# Substitutions in a minibinder against archaeal Utp24

The target was the 30S processome protein Utp24 from a Candidatus Bathyarchaeota archaeon. Its site combined a largely hydrophobic helical surface, flanking charged residues and the edge of a strand.

Target sequence: MPIKIILDSNFLLIPFQFGVNIFEAIEDLLDRNIEFIVLPQIIEEVKRIANGMGNDSRGAKLALKLIEERCKVLDLEGIKGLGVDESIVRAAVKLGAAVATNDKELRRKLRSKGIPTIFLRERSHLDIDGYIP

Starting 72-residue minibinder: NPGSSSGFNTPFALDLIKLHLRENGISDDDPRAKDVVADAARKILAIPADDHDKKAEARQRGFDAADALIAQ

Predicted structure:
């Protein structure tokens, strides 16, 4: 069974922001078969950024293409209508997944539930908080 | 863990510039696209391997050059 990794919207912007190949980096970090998962709520958030006027709009447009190429979009029962963070927590529990995110509040919540997190350290390399069995 | 499996990835960064151009209708084979990518590569490679921030800045200038081409 591949390891499931749920990608947060802020993590999907890293390729544009920092030039890091997050997919290759996670695969190398874990040295396991990986299934990258994006929730519909994250896709909608990335679409809003892509259609906006902010500095990240170019990166978000590229992220949508990377999602098409490298990720599985997974719509789970029981997460519709939840906020983005709550959807991620619920999905991680249901799937036994780790979560890739730079959001410190979300990382803290995930840690309190024993859910491993992958994050960008020093704007350059990925690291893991927790254990993936 | 500096220098692990992550960090600035020059081939990947150039591939993102190419993808950006393609998504805006400019083929990899277009000589103007090749010039944008080659110039970005030259600038990124001139920066020390461990200076990830400056490499990321150079990549952003490559995206700006791609946008300038697209606007033509």
């Amino acid at each position: 069974m591949p390891i499931k990794i749920i990608l947060d919207s802020n993590f999907l912007l890293i390729p544009f922001q920092f030039g890091v190949n997050i997919f290759e980096a996670i695969e190398d970090l874990l040295d396991r078969n990986i299934e990258f998962i994006v929730l519909p709520q994250i896709i909608e958030e990335v679409k809003r950024i892509a259609n906006g006027m902010g500095n990240d709009s170019r990166g978000a447009k590229l992220a949508l293409k990377l999602i098409e190429e490298r990720c599985k979009v997974l719509d789970l029962e029981g997460i519709k209508g939840l906020g983005v963070d709550e959807s991620i927590v619920r999905a991680a529990v249901k799937l036994g997944a780790a979560v890739a995110t730079n959001d410190k509040e979300l990382r803290r919540k995930l840690r309190s539930k024993g859910i491993p997190t992958i994050f960008l350290r020093e704007r350059s390399h990925l690291d893991i908080d927790g254990y993936i069995p | 863990n500096p220098g692990s499996s992550s960090g600035f990835n020059t081939p990947f960064a150039l591939d993102l510039i190419k993808l950006h151009l393609r998504e805006n209708g400019i083929s990899d084979d277009d000589p103007r696209a090749k010039d944008v990518v080659a110039d970005a590569a030259r600038k990124i490679l001139a920066i020390p391997a461990d200076d990830h921030d400056k490499k990321a800045e150079a990549r952003q200038r490559g995206f700006d050059a791609a946008d300038a081409l697209i606007a033509q």

The binder's N-terminal loop ran beside target Ser124 and His125, while its first and third helices covered target Pro15, Phe16, Phe18, Arg58 and Leu62. All structures and binding changes here were computed predictions, not experimental observations. Each design was compared with the parent sequence, the best up to that point.

## 1. Asn1 to Tyr, Ser6 to Asp, Phe8 to Tyr

This design ranked lower than the starting sequence. The pose shifted: binder position 6 left target His125, position 8 left target Phe18 and Gly19, and binder Asn9 lost its hydrogen bonds. Position 1 remained unengaged.

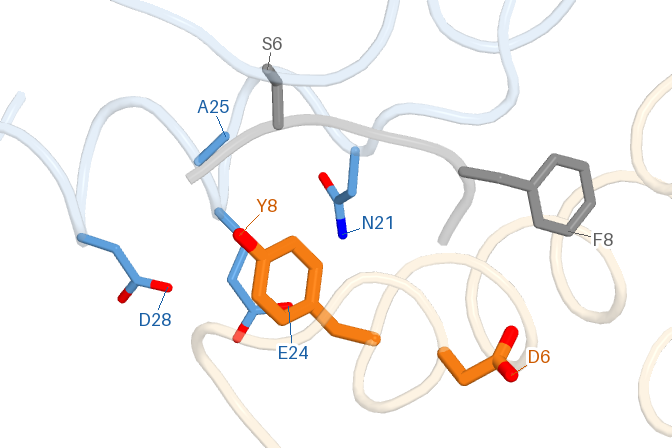
Phe8 to Tyr and Ser6 to Asp near target Asn21, Glu24 and Asp28, with the old binder overlaid on the new pose (old side chains gray, new orange, target blue). These views use one predicted model apiece and draw its polar contacts as dashes; the discussion ignores those that don't recur across predictions.

## 2. Ser4 to Gly, Phe8 to Ser, Leu16 to Glu

The calculation strongly disfavored these substitutions, and the binder could not be placed reliably. Its Phe8 had covered target Phe18, and its Leu16 target Pro15, so making both polar plausibly removed hydrophobic anchors.

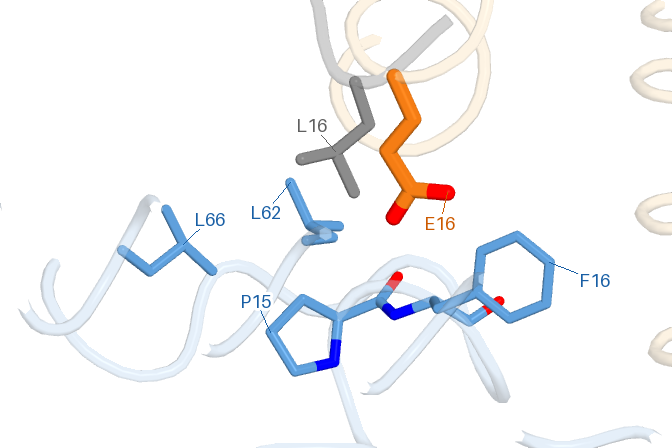
Leu16 to Glu near target Pro15, Phe16, Leu62 and Leu66.

## 3. Ser6 to Asn, Gly7 to Ala, Asp67 to Glu

This was a far poorer predicted binder. The original residues had contacted target His125, Ser124 and Arg58, respectively, but the new pose was too uncertain to reveal which substitution mattered.

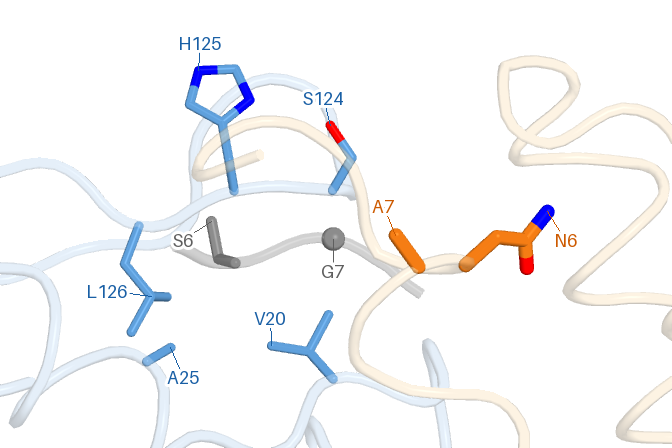
Ser6 to Asn and Gly7 to Ala, overlaid on the earlier pose, near target Ser124, His125 and Leu126.

## 4. Asn1 to Gln, Ser6 to Ala, Asp15 to Tyr

The design ranked higher and became the parent sequence. Binder Ala6 retained contact with target His125, added target Leu126 and formed a backbone hydrogen bond with target Ser124. Nearby, binder Ser4 paired with the backbone of target Leu126, suggesting a better-seated loop. Binder Tyr15 hydrogen-bonded to target Glu69, whereas the shorter, acidic Asp had no steady partner. Either region could have supplied the gain; binder Gln1 only grazed the target.

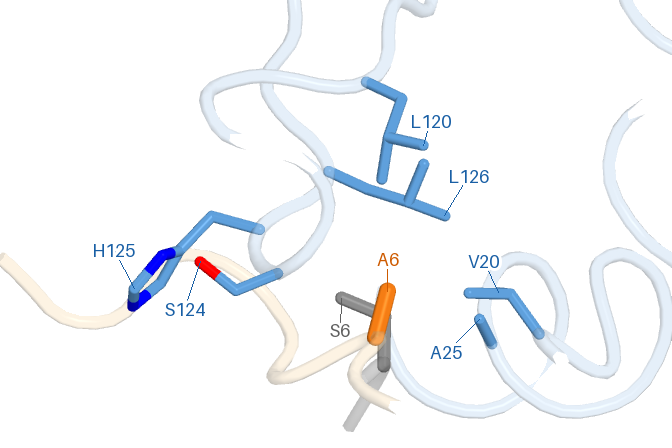
Ser6 to Ala near target Val20, Ser124, His125 and Leu126.

## 5. Gly7 to Pro, Arg59 to Met

These substitutions were predicted to boost binding greatly and were carried forward. Binder Met59 gave up the arginine's hydrogen bonds to the target backbone and lay against target Phe16 and Gly19, where an uncharged chain may have been easier to bury. Binder Pro7, like Gly, made only light contact but possibly stiffened the loop, whose Gln1 now reached target Tyr131 and Ile132. Neither substitution was tested alone.

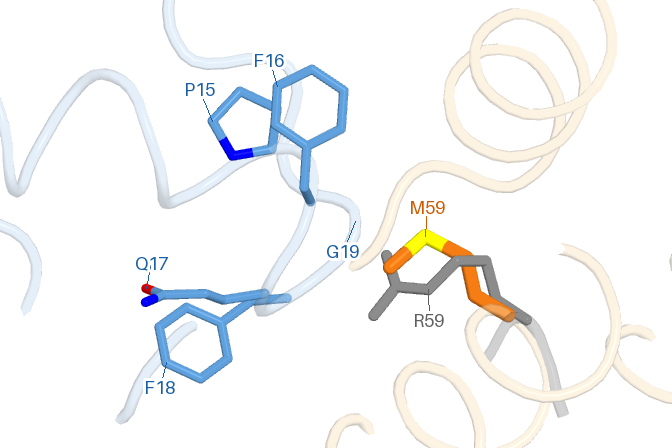
Arg59 to Met beside target Pro15 through Gly19.

## 6. Gln1 to Trp, Gly3 to Thr, Pro7 to Lys

This combination ranked lower than the new parent sequence. Binder Trp1 preserved the terminal packing, though its hydrogen bond moved from target Ile132 to Gly130, and binder Thr3 gained target His125. Binder Ser4 lost its bond to that histidine. Lys7 in the binder remained peripheral, but removing proline may have loosened the loop.

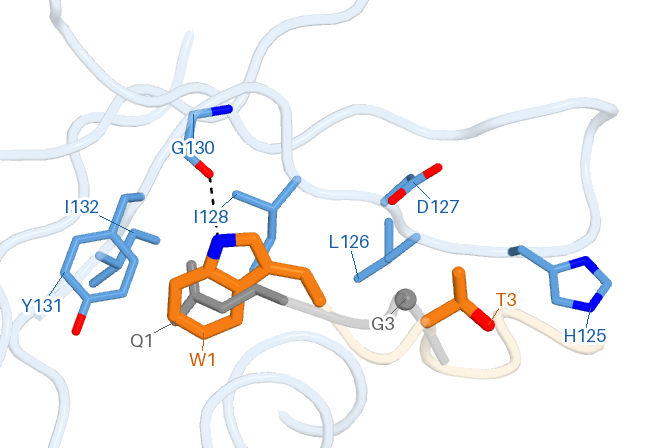
Gln1 to Trp and Gly3 to Thr near target His125, Ile128, Tyr131 and Ile132.

## 7. Ala56 to His, Asp64 to Phe

The pair was predicted to diminish binding. Binder His56 stayed on target Phe18 and added hydrogen bonds to the neighboring backbone. However, binder Phe64 found no steady partner, and losing the aspartate's salt bridge to target Arg58 may have outweighed those additions.

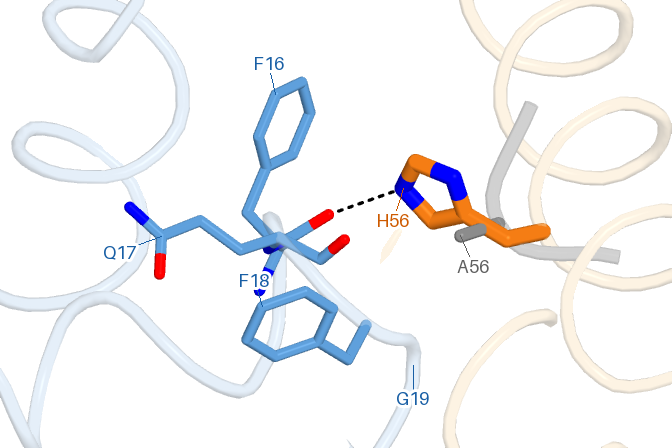
Ala56 to His beside target Phe16, Gln17 and Phe18.

## 8. Ser4 to Val, Phe63 to Trp, Asp64 to Glu

A poorer predicted binder resulted. Binder Val4 and Glu64 kept their predecessors' contacts, but Trp63 exchanged target Arg58 for target Phe16. Binder His20 and Gln60 also lost that arginine, perhaps because the larger ring disturbed its surroundings.

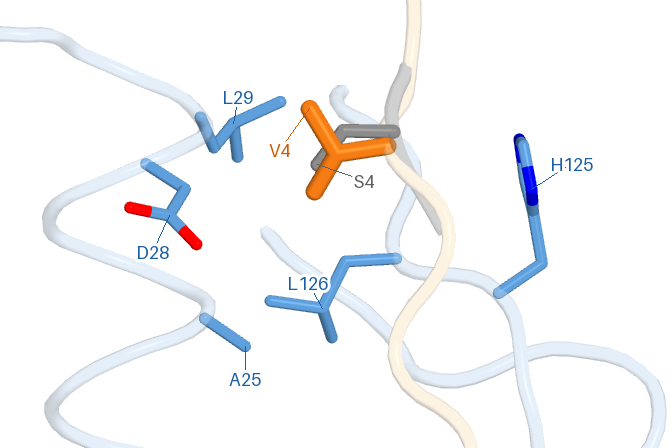
Ser4 to Val near target Leu29, His125 and Leu126.

## 9. Gln1 to Asn, Gly3 to Asp, Ala6 to Ser

The calculation disfavored this design. The binder's shorter Asn1 lost target Ile128, Tyr131 and Ile132, and its Asp3 made no lasting contact. Backbone bonds from binder positions 4 and 6 also vanished, suggesting that the loop had peeled away from the strand.

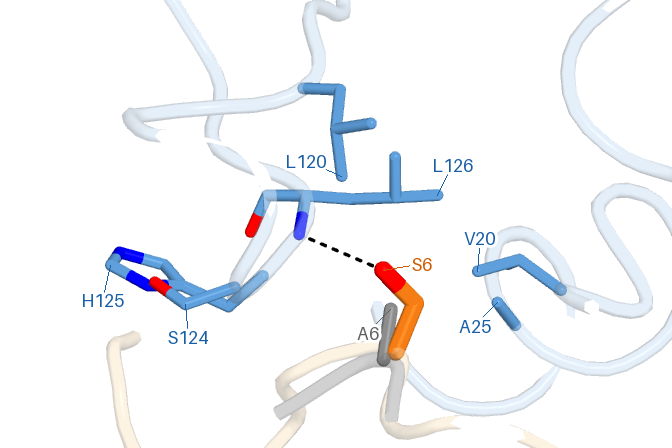
Ala6 to Ser near target Val20, Ala25, Ser124 and His125.

## 10. Leu16 to Ala, Ala56 to Leu

Together these ranked lower. Binder Leu16 had spanned target Pro15, Phe16 and Leu66, whereas Ala met only target Leu62. Binder Leu56 added contact with target Gln17, which apparently could not offset the thinner hydrophobic packing of the first helix.

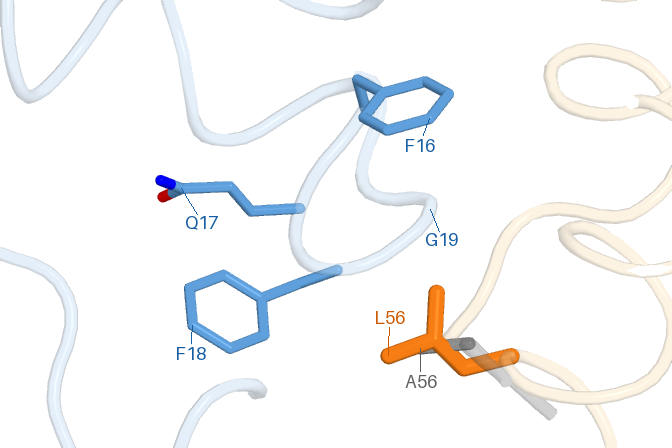
Ala56 to Leu beside target Gln17 and Phe18.

## 11. Ser4 to Leu, Phe8 to Tyr

Predicted binding diminished sharply. Binder Leu4 gained target Asp28 but lost the backbone hydrogen bond to target His125. Binder Tyr8 still covered target Phe18 and Gly19. Its hydroxyl may have been poorly accommodated, although the contacts did not explain so large a drop.

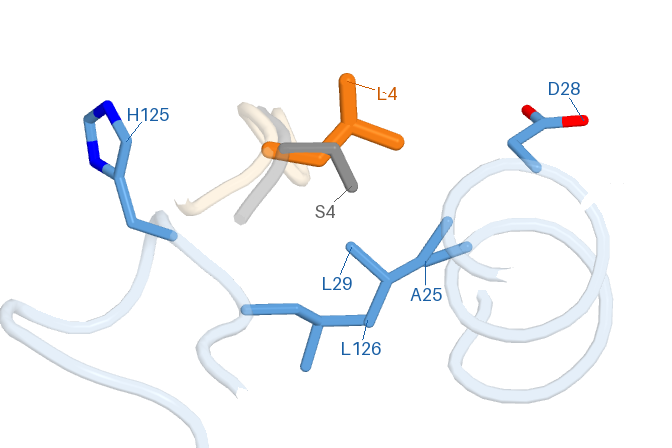
Ser4 to Leu near target Asp28, Leu29, His125 and Leu126.

## 12. Ala6 to Met, Phe12 to Tyr

This design was a poorer predicted binder. Binder Met6 reached further, to target Val20, Ala25 and Leu120, but binder Tyr12 lost target Pro15 and the N-terminus shed contacts. Extra bulk at position 6 may have displaced the rest of the loop.

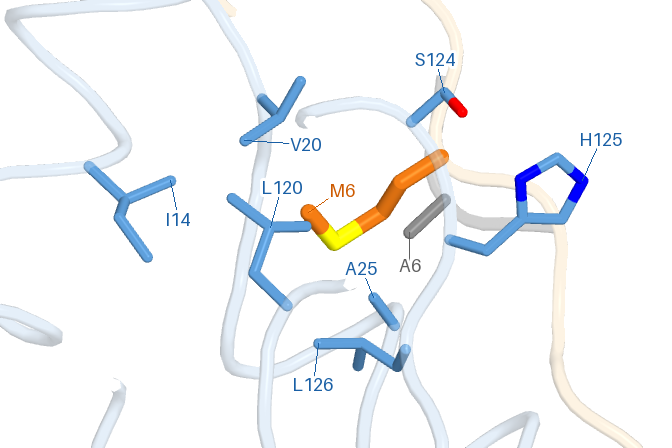
Ala6 to Met near target Val20, Ala25, Leu120 and Leu126.

## 13. Ser4 to Trp, His20 to Asp

These substitutions were disfavored by the calculation. Binder Trp4 remained on target Leu29 without the bond to target His125, and binder Gln1 lost much of its hold. Despite its complementary charge, binder Asp20 did not keep the histidine's contact with target Arg58.

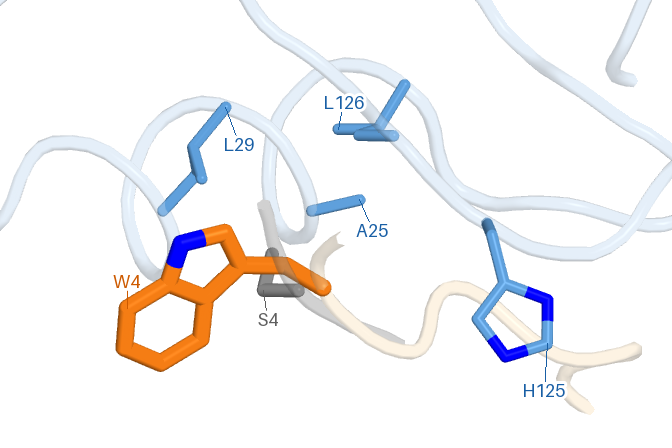
Ser4 to Trp near target Ala25, Leu29, His125 and Leu126.

## 14. Ser4 to Phe, Met59 to Phe, Gln60 to Asn

The design ranked far lower. Bulk at binder position 4 again coincided with loss of the bond to target His125 and of terminal contacts. Binder Phe59 kept the methionine's partners, while Asn60, probably too short, lost the glutamine's hydrogen bonds to target Phe16 and Arg58.

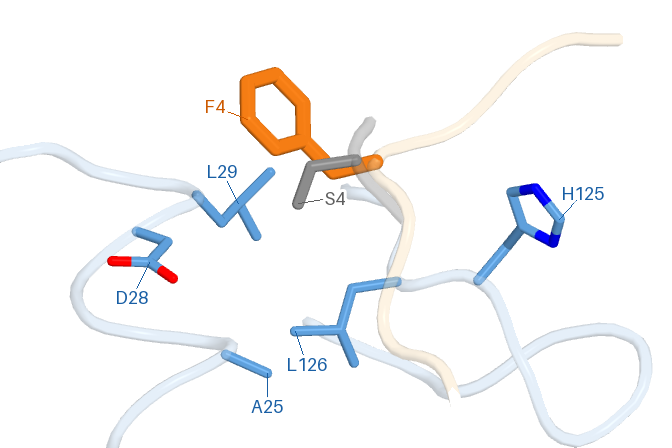
Ser4 to Phe near target Asp28, Leu29, His125 and Leu126.

## 15. His52 to Gln, Ala56 to Val

The ranking was essentially unchanged, and the parent sequence was retained. Binder Val56 covered target Phe18 as Ala had. Binder Gln52 lost the histidine's hydrogen bond and packing with target Ser124, suggesting that these contributed little, unless valine compensated.

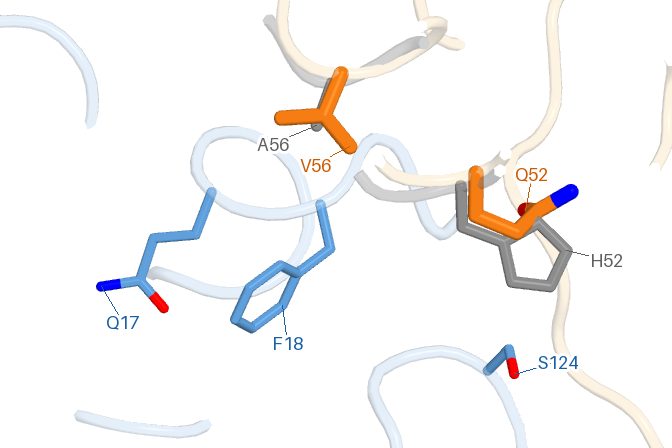
Ala56 to Val and His52 to Gln near target Gln17, Phe18 and Ser124.

## 16. Tyr15 to Phe, Leu19 to Ile

Predicted binding stayed about level, and neither substitution was kept. Lacking the hydroxyl, binder Phe15 lost the hydrogen bond to target Glu69, while binder Ile19 touched target Lys65 as well as Leu62. The lost bond therefore seemed dispensable in this combination.

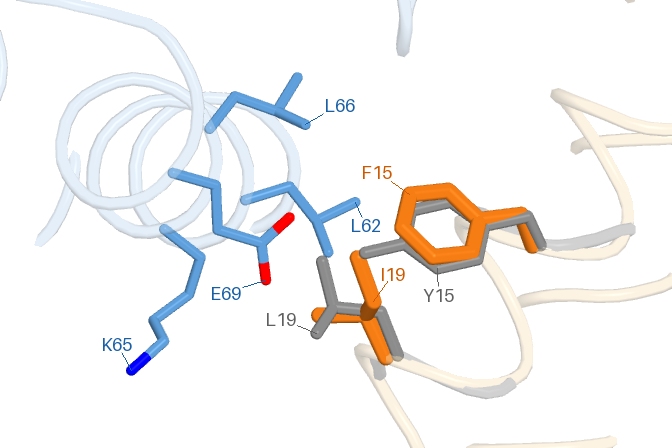
Leu19 to Ile and Tyr15 to Phe near target Leu62, Lys65, Leu66 and Glu69.

## 17. Phe8 to Trp, Leu16 to Ala, Glu23 to Asp

This set was strongly disfavored by the calculation. Binder Trp8 kept the same partners, and binder Asp23 preserved the salt bridge to target Lys65. The binder's Ala16 again surrendered leucine's hydrophobic contacts, and its His20 left target Arg58 and Leu62. Weaker helix packing was a plausible cause, though the bulkier Trp could also have contributed.

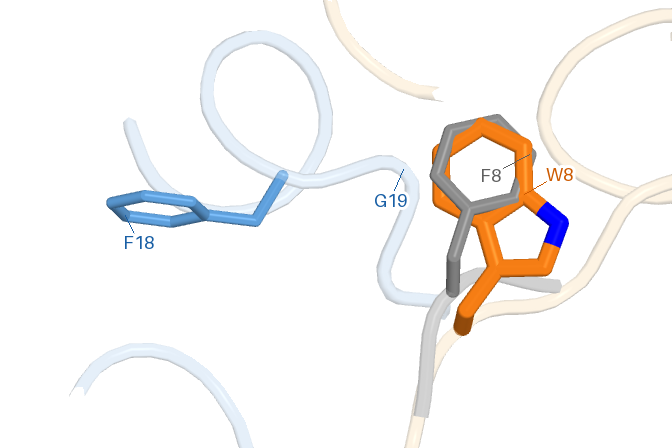
Phe8 to Trp beside target Phe18 and Gly19.

## Final sequence and site preferences

Design 5 was the best overall and ranked far higher than the start. It carried Asn1 to Gln, Ser6 to Ala, Gly7 to Pro, Asp15 to Tyr and Arg59 to Met.

Final sequence: QPGSSAPFNTPFALYLIKLHLRENGISDDDPRAKDVVADAARKILAIPADDHDKKAEAMQRGFDAADALIAQ

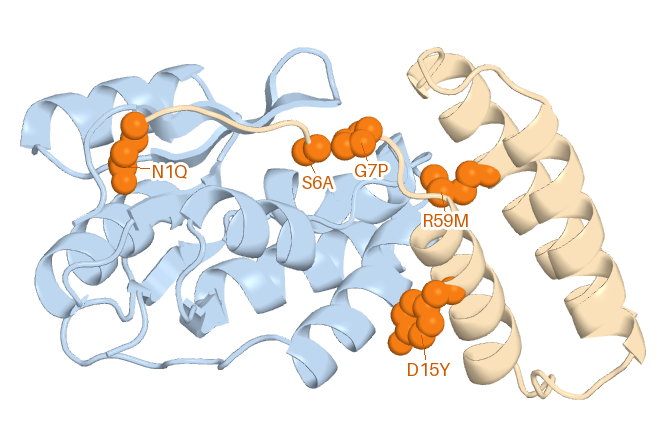
The final complex, with the target pale blue, the binder pale orange and side chains that differ from the start as orange spheres.

The predictions favored a binder loop paired with the target strand at Ser124 through Leu126. On the binder, this meant small Ser4 and Ala6, rigid Pro7, and Gln1 long enough to reach the target's C-terminal loop. Nonpolar binder Phe8, Phe12, Leu16 and Met59 covered the patch around target Pro15, Phe16 and Phe18. Target Arg58 was surrounded by the binder's acidic Asp64 and Asp67, hydrogen-bonding Gln60, and the rings of His20 and Phe63.

Because substitutions always came in groups, preferences at single positions remained inferences. The calculation disfavored designs with larger side chains at binder positions 4 or 6, a replaced Phe8, a shortened Leu16, or fewer partners for target Arg58, even when they gained contacts elsewhere.